The binder, an antibody Fv, covers a set of strands on a DUF3006 domain-containing protein from Halolactibacillus. Exposed hydrophobic side chains lie among charged ones on this surface, and one strand offers backbone groups for hydrogen bonding.

Target: MKTVAVIDRFSDQDTAVILVESVQKEFVVKQAELPQEAKPNDYLDVEIIGQTLRIIGINHEETSSRKTSIQDKMAKLRAKNSGVSRRRR

Starting binder: VH: QVQLVESGGGVVQPGRSLRLSCAASGFTVSDHFMHWVRQAPGKGLEWVALITGQNGITYYADSVKGRFTISRDNSKNTVYLQVNTLRAEDTALYYCARTDVEEGSSSSDYFAYWGQGTLVTVSS VL: QSVLTQPPSVSAAPGQMVTISCSGSSSNIGADDVSWYQHLPGTAPKLLIYDNNKRPSGIPDRFSGSKSGTSVTLGITGLQTGDEADYYCGTWDVSLKQRVFGGGTKLTVL

The two are predicted to dock like this:
Amino acid sequence: MKTVAVIDRFSDQDTAVILVESVQKEFVVKQAELPQEAKPNDYLDVEIIGQTLRIIGINHEETSSRKTSIQDKMAKLRAKNSGVSRRRR
Amino acid sequence: QVQLVESGGGVVQPGRSLRLSCAASGFTVSDHFMHWVRQAPGKGLEWVALITGQNGITYYADSVKGRFTISRDNSKNTVYLQVNTLRAEDTALYYCARTDVEEGSSSSDYFAYWGQGTLVTVSS
Amino acid sequence: QSVLTQPPSVSAAPGQMVTISCSGSSSNIGADDVSWYQHLPGTAPKLLIYDNNKRPSGIPDRFSGSKSGTSVTLGITGLQTGDEADYYCGTWDVSLKQRVFGGGTKLTVL
Repeated sequence: MKTVAVIDRFSDQDTAVILVESVQKEFVVKQAELPQEAKPNDYLDVEIIGQTLRIIGINHEETSSRKTSIQDKMAKLRAKNSGVSRRRR
Repeated sequence: QVQLVESGGGVVQPGRSLRLSCAASGFTVSDHFMHWVRQAPGKGLEWVALITGQNGITYYADSVKGRFTISRDNSKNTVYLQVNTLRAEDTALYYCARTDVEEGSSSSDYFAYWGQGTLVTVSS
Repeated sequence: QSVLTQPPSVSAAPGQMVTISCSGSSSNIGADDVSWYQHLPGTAPKLLIYDNNKRPSGIPDRFSGSKSGTSVTLGITGLQTGDEADYYCGTWDVSLKQRVFGGGTKLTVL
């Protein structure tokens, strides 16, 4: 099954923990299986084959989409706050 | 040594709320999937909710979605379950549990460690 | 009604063996690995088997698991009175997008 995953964290010297949201599971892989530029919170294209996870590459579109959504929420929040007094909490 | 200790259960009326706590020791809660699993009287086990590792993403069973919130406080190494709008069918012993995974691209989704549970009784 | 079907009870004499079945579908047992739990009332549940047939450290080899298609089986040999407990299978369900358990099987050692 091909799906999208996220790097949750690097663990130990040489492993990484990958969350696959579609199955709500984590996988532990060697960092050497990741693209060299990959870092925590990057999204990946992956394939689940039986009990194993194959890393296809970084999903730049999904990573970009998450960044854009956060920026849009921050811009909407700033626009709302500038329409009212500064004391809003 | 891994330990999970639940607390915060009690007897409450329908529509009320409780906050359940799961104090963990022997490991860091943000490095694992942490779950709540419940057992109603005379019934089997029912999975309730999950909070993921560092990302802290949450998932819920359909039976509690919108009423329950799983969260954690990393400085206290504690997982919480806020149980709102309680119903008679929410009466159960609530367990905190941790899943383990194996290195080598193996998927693991089993509850290796459990607490003793905290009892929630919803009674009119 | 549980998504995974287990017999409500089984029984056998000390020293004998039992099997406990757990039947599911292609959306759960047919698609993912199964775990088994022993639950003595008044105590925490205890993991017996993970990944269909693996034993965690400290679980004796008289406990075994197997999987065929959309069903799994827990085997217990050399029964002891201390094995008297409830037994649950558990797995992930792709259609429901949540973890599911069997209804439980009460083992009585007579």

All structures and outcomes are computed rather than measured, with each mutation's effect inferred from the modelled interface. Binder residues are marked HC (heavy chain) or LC (light chain) and numbered sequentially along each chain; unmarked residues are the target's. Each design is made from, and compared with, the parent sequence, the best so far.

## Design 1: CDR-H1 and CDR-H3

How would you describe the impact of HC Phe33→Tyr/HC Ser106→Leu on binding?

Prediction: Strongly negative, most likely. HC Phe33 rests against Leu19, Gln24, Lys25 and Glu26, while HC Ser106 only grazes Phe27 and Gln51. The variant has no reliable placement. Burying a new hydroxyl at HC 33 could be costly, but either mutation may be responsible.

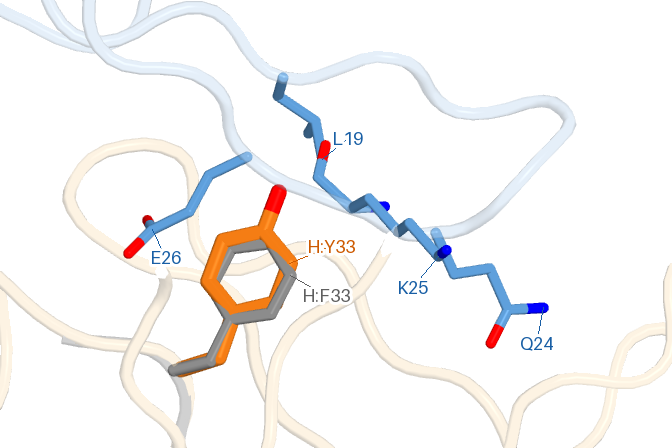
HC Phe33→Tyr is overlaid on the parent pose near Leu19 and Gln24 to Glu26, with the old side chain gray, the new one orange and target residues blue. The close-ups each come from a single predicted structure, whose polar contacts are dashed; the text goes by what most predictions agree on, which may be fewer bonds.

## Design 2: CDR-H2

Is binding impaired by HC Tyr59→Val?

Prediction: Yes, severely impaired. HC Tyr59 hydrogen-bonds to Glu21 and lies against Gln24. Valine is much shorter and has no hydroxyl, which may explain why the modelled complex becomes uncertain.

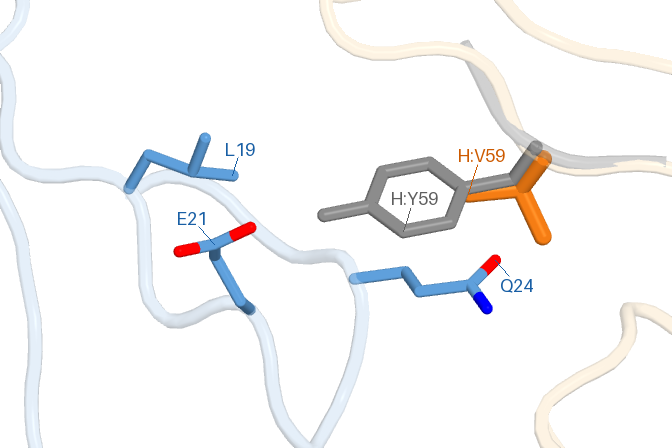
HC Tyr59→Val is overlaid on the parent pose near Leu19, Glu21 and Gln24.

## Design 3: CDR-H2

Assess whether HC Asn55→Trp damages binding to the target.

Prediction: It does; binding suffers greatly. HC Asn55 sits against Asp8 and makes a backbone hydrogen bond with it. No dependable pose emerges with tryptophan, whose rigid double ring may be too large here.

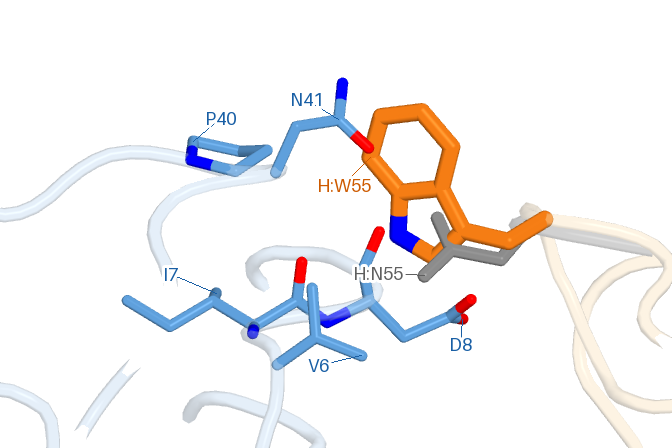
HC Asn55→Trp is overlaid on the parent pose near Val6, Asp8 and Asn41.

## Design 4: CDR-H2

Does the HC Asn55→Gly/HC Tyr59→Arg variant bind the target less well than the parent sequence?

Prediction: Yes, far less well. Glycine removes the side chain beside Asp8, and arginine replaces the ring against Gln24. Although arginine could in principle pair with Glu21, no convincing complex forms. The two effects cannot be separated.

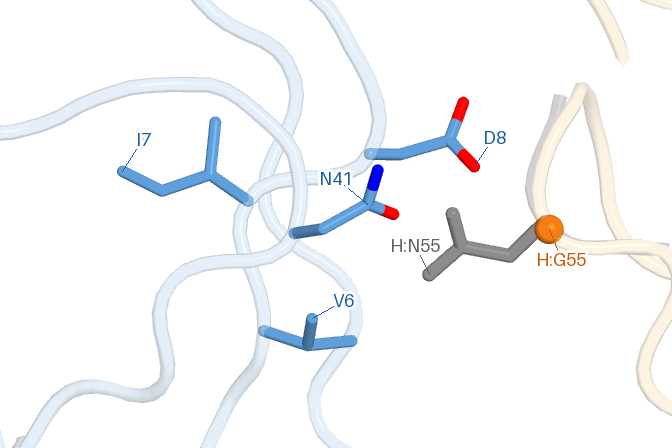
HC Asn55→Gly is overlaid on the parent pose near Val6, Asp8 and Asn41.

## Design 5: CDR-H2

Is the interaction with the target likely to be reinforced by HC Ile57→Val?

Prediction: No, likely badly undermined. HC Ile57 leans on Leu19, and with just one carbon fewer the binder's position becomes unclear. This suggests the side chain needs enough length to reach that leucine.

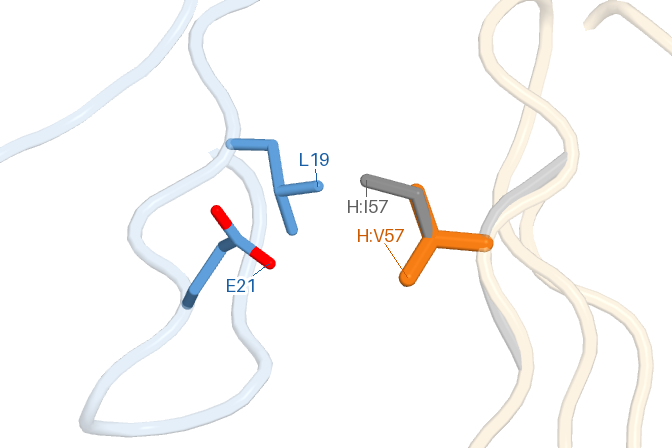
HC Ile57→Val is overlaid on the parent pose near Leu19 and Glu21.

## Design 6: CDR-H2 and CDR-H3

What is your best estimate of whether HC Gln54→Arg/HC Ser105→Pro strengthens, weakens or preserves binding?

Prediction: Weakens it sharply, by this estimate. HC Gln54 touches Asp8 and Arg9, while HC Ser105 hydrogen-bonds to Val28, backbone to backbone. The variant's pose is unresolved. Arginine may repel Arg9, and proline lacks a backbone NH and restricts the loop; either could be the cause.

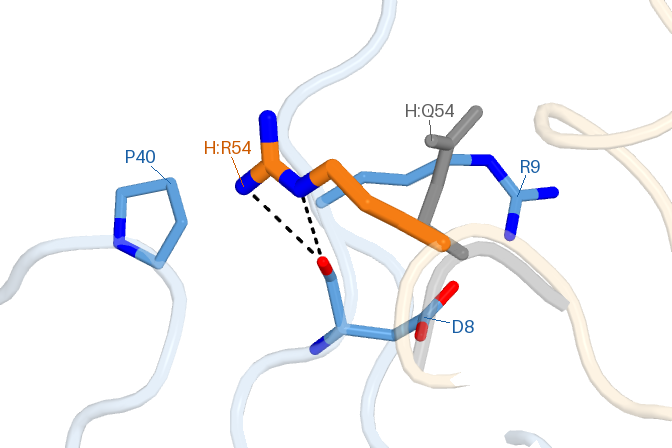
HC Gln54→Arg is shown with Asp8, Arg9 and Pro40.

## Design 7: CDR-H2 and CDR-H3

How would you describe the impact of HC Ile57→Lys/HC Ser105→Gly on binding?

Prediction: Strongly positive, most likely. HC Lys57 keeps the contact with Leu19 and extends to Glu21, though it nears the like-charged Arg66. HC Gly105 gives up serine's contact with the target's Thr52 but keeps the backbone bond to Val28. Elsewhere, HC Gln54 stops packing on Asp8, and HC Glu103 leaves Thr15 and Val28.

Lysine's reach or glycine's flexibility could account for the gain, as neither is tested alone. Both enter the parent sequence.

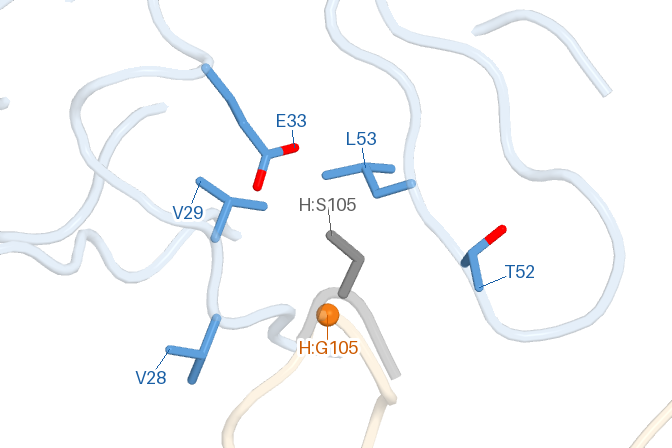
HC Ser105→Gly is shown with the target's Val28, Val29 and Thr52.

## Design 8: CDR-H3

Is binding impaired by HC Gly104→Tyr?

Prediction: Yes, heavily impaired. HC Gly104 only brushes Val28, whereas tyrosine settles against Val29 and Lys30. HC Gln54 regains its packing on Asp8, but HC Ser107 loses contact with Lys25. The new contacts do not explain the drop; perhaps the loop needs glycine's backbone freedom.

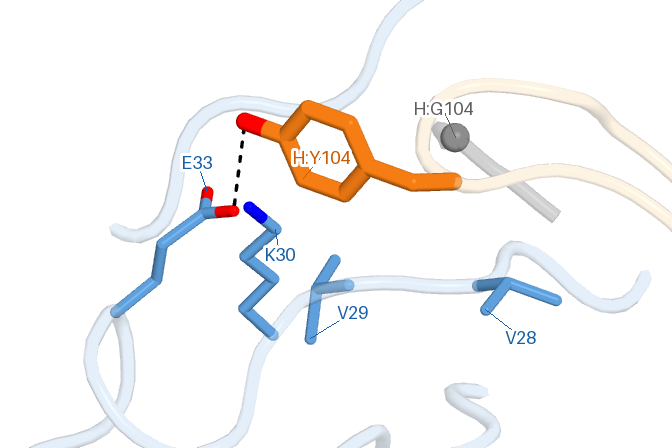
HC Gly104→Tyr is shown with Val28, Val29, Lys30 and Glu33.

## Design 9: CDR-H2 and CDR-H3

Assess whether HC Gly53→His/HC Ser107→Ile damages binding to the target.

Prediction: It does; binding suffers badly. HC Gly53 lightly touches Asp8, Arg9 and Glu26. HC Ser107 lies along Lys25 and Phe27 and hydrogen-bonds to the Glu26 backbone. Both replacements add bulk and isoleucine lacks a hydroxyl, so either might explain why the variant cannot be placed reliably.

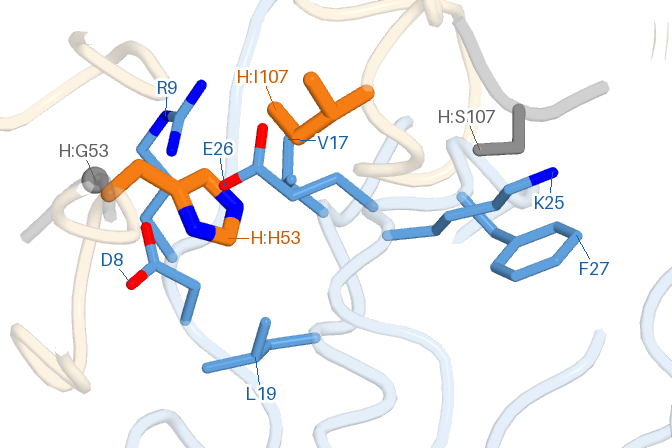
HC Gly53→His/HC Ser107→Ile is overlaid on the parent pose near Asp8, Arg9 and Lys25 to Phe27.

## Design 10: CDR-H2 and CDR-L3

Does the HC Tyr59→His/LC Trp92→Gln variant bind less well than the parent sequence?

Prediction: Yes, much less well. HC Tyr59 contacts Glu21 and Gln24, and LC Trp92 covers Val23, Gln24 and Lys25. The modelled arrangement becomes doubtful, perhaps because histidine falls short of Glu21, glutamine offers too little nonpolar surface, or both.

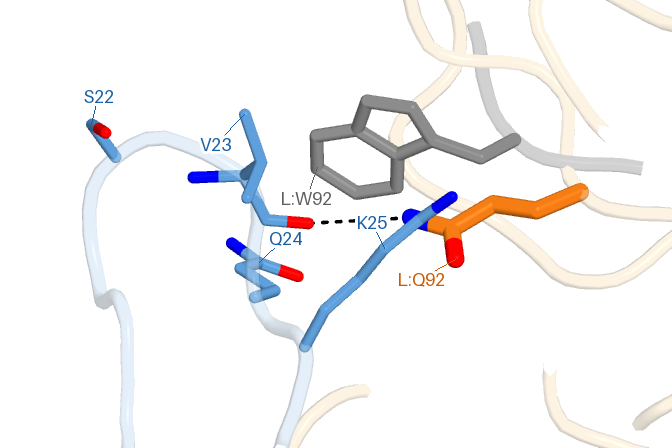
LC Trp92→Gln is shown with Ser22, Val23, Gln24 and Lys25.

## Design 11: CDR-H2 and CDR-H3

Is the interaction likely to be reinforced by HC Gly53→Glu/HC Gly105→Thr?

Prediction: No, likely seriously undermined. Glutamate would bring negative charge near Asp8 and Glu26, while branched threonine could strain the backbone that pairs with Val28. Without a trustworthy pose or separate tests, both explanations remain tentative.

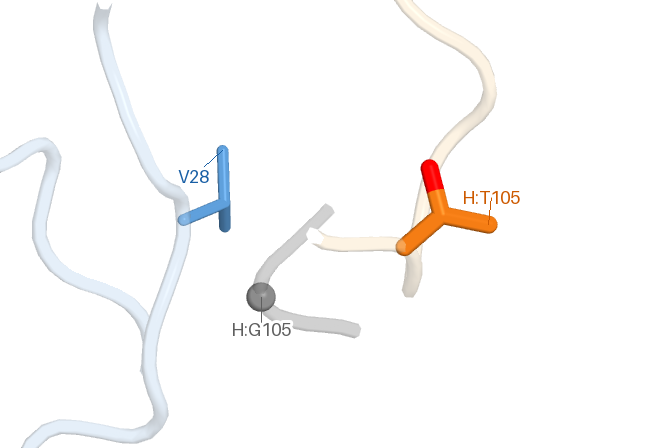
HC Gly105→Thr is overlaid on the parent pose near Val28.

## Design 12: CDR-H2

By your best estimate, does HC Tyr59→Ile strengthen, weaken or preserve binding?

Prediction: Weakens it greatly. Isoleucine can neither hydrogen-bond to Glu21 through its side chain nor lay a flat ring against Gln24, and no clear binding mode appears. Together with the valine result, this suggests that hydrophobicity alone is insufficient here.

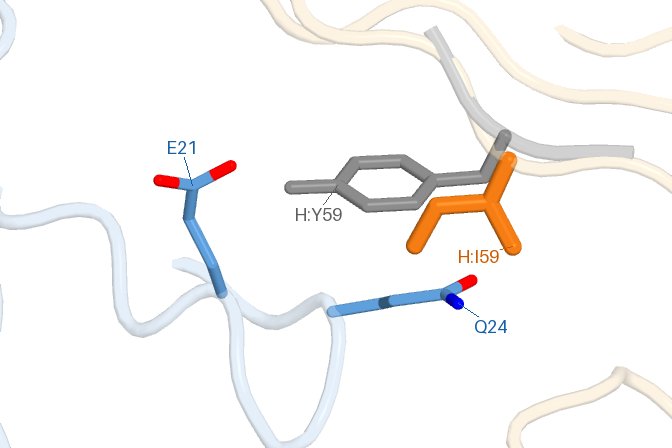
HC Tyr59→Ile is overlaid on the parent pose near Glu21 and Gln24.

## Design 13: CDR-H1

How would you describe the impact of HC Ser30→Glu/HC Asp31→Asn on binding?

Prediction: Negligible, most likely. HC 30 only skims Arg9 before and after. HC Asn31 trades aspartate's salt bridge to Arg9 for a hydrogen bond and packing, and keeps the backbone bond. HC Glu103 and HC Gly104 also gain contacts with Val28. The salt bridge seems replaceable in this combination, but neither mutation is kept.

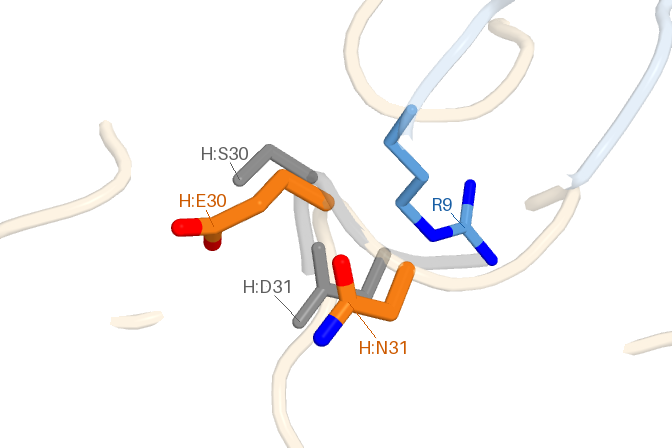
HC Ser30→Glu/HC Asp31→Asn is shown with Arg9.

## Design 14: CDR-H2

Is binding impaired by HC Asn55→Leu?

Prediction: Not at all; it's enhanced. In the parent, HC Asn55 hydrogen-bonds to Asn41. Leucine gives that up, keeps the backbone bond with Asp8, and nestles against Val6, Asp8 and Leu19. A medium-sized nonpolar side chain appears to suit this patch, covering it without tryptophan's bulk. The mutation joins the parent sequence.

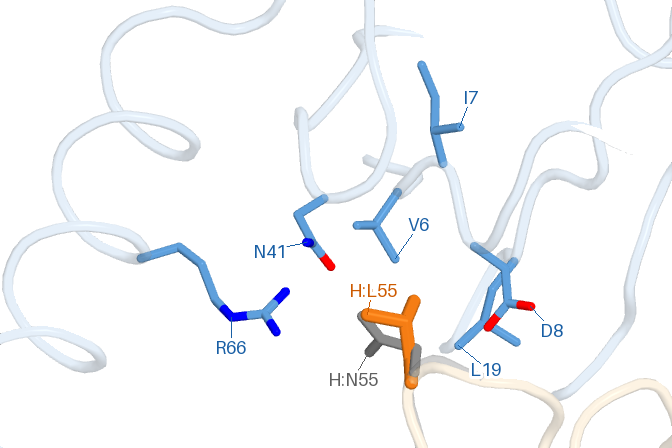
HC Asn55→Leu is shown with Val6, Asp8, Leu19 and Asn41.

## Design 15: CDR-H3 and CDR-L3

Assess whether HC Glu102→His/LC Trp92→Tyr damages binding to the target.

Prediction: It doesn't; binding is stable. HC 102 hardly meets Val28 in either form. LC Tyr92 keeps tryptophan's contact with Val23, adds a hydrogen bond to its backbone, and touches Lys25 instead of Gln24. Gln24 also loses packing from HC Phe33 and one hydrogen bond each with LC Lys97 and LC Arg99. Gains and losses may cancel, and the parent stays unchanged.

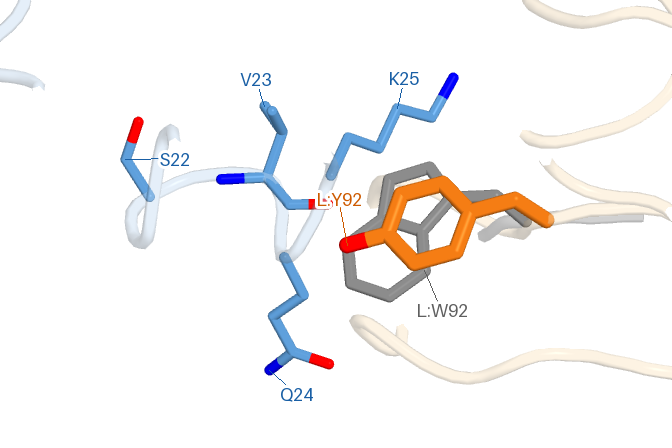
LC Trp92→Tyr is shown with Ser22, Val23, Gln24 and Lys25.

## Design 16: CDR-H3 and CDR-L3

Does the HC Val101→Pro/LC Trp92→Tyr variant bind less well than the parent sequence?

Prediction: No, about as well. HC Pro101 keeps valine's contact with Val28 and adds Glu26. LC Tyr92 again bonds to the Val23 backbone and shifts from Gln24 to Lys25, while HC Phe33 and LC Arg99 each lose a contact with Gln24. This looks like another even trade, and neither mutation is carried forward.

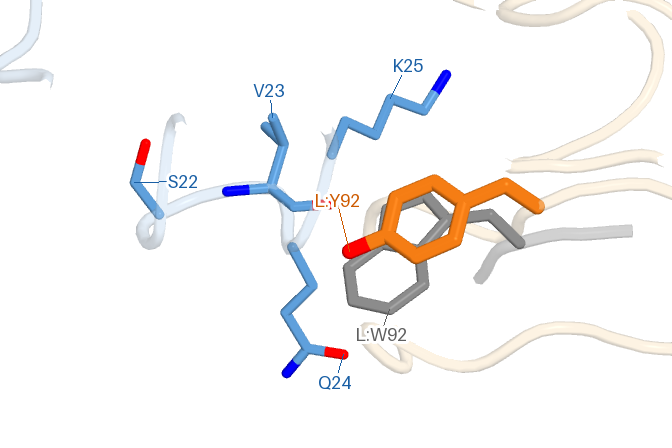
LC Trp92→Tyr is shown in this variant with Ser22 to Lys25.

## What the predictions favor

The best overall is Design 14, which carries HC Asn55→Leu/HC Ile57→Lys/HC Ser105→Gly. Its modelled interface is confident, and it is predicted to bind far better than the starting binder.

Final binder: VH: QVQLVESGGGVVQPGRSLRLSCAASGFTVSDHFMHWVRQAPGKGLEWVALITGQLGKTYYADSVKGRFTISRDNSKNTVYLQVNTLRAEDTALYYCARTDVEEGGSSSDYFAYWGQGTLVTVSS VL: QSVLTQPPSVSAAPGQMVTISCSGSSSNIGADDVSWYQHLPGTAPKLLIYDNNKRPSGIPDRFSGSKSGTSVTLGITGLQTGDEADYYCGTWDVSLKQRVFGGGTKLTVL

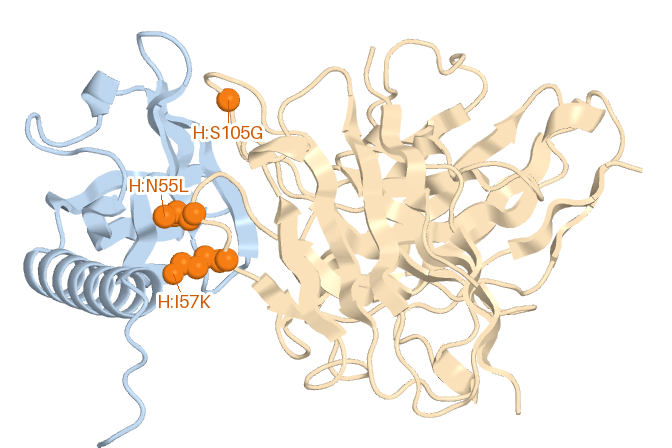
The final complex shows the target in pale blue, the binder in pale orange and the mutated side chains as orange spheres.

Around Val6 and Leu19, the predictions favor nonpolar cover: leucine at HC 55, phenylalanine at HC 33, and a side chain at HC 57 long enough to reach Leu19. They favor tyrosine at HC 59 for Glu21 and Gln24, and a large aromatic at LC 92 over Val23. Along Glu26 to Val28, they favor small residues at HC 104, 105 and 107, with the last two hydrogen-bonding to the target's backbone.

Polar contacts complete the modelled interface. HC Asp31 pairs with Arg9, HC Asp109 and LC Asp32 pair with Lys25, and LC Lys97 and LC Arg99 hydrogen-bond to Gln24.

The clearest things to avoid are aliphatic residues at HC 59, tryptophan at HC 55, valine at HC 57 and tyrosine at HC 104. Enlarging HC 53 or HC 107, or putting proline or threonine at HC 105, also looks unfavorable, though that evidence comes only from paired mutations.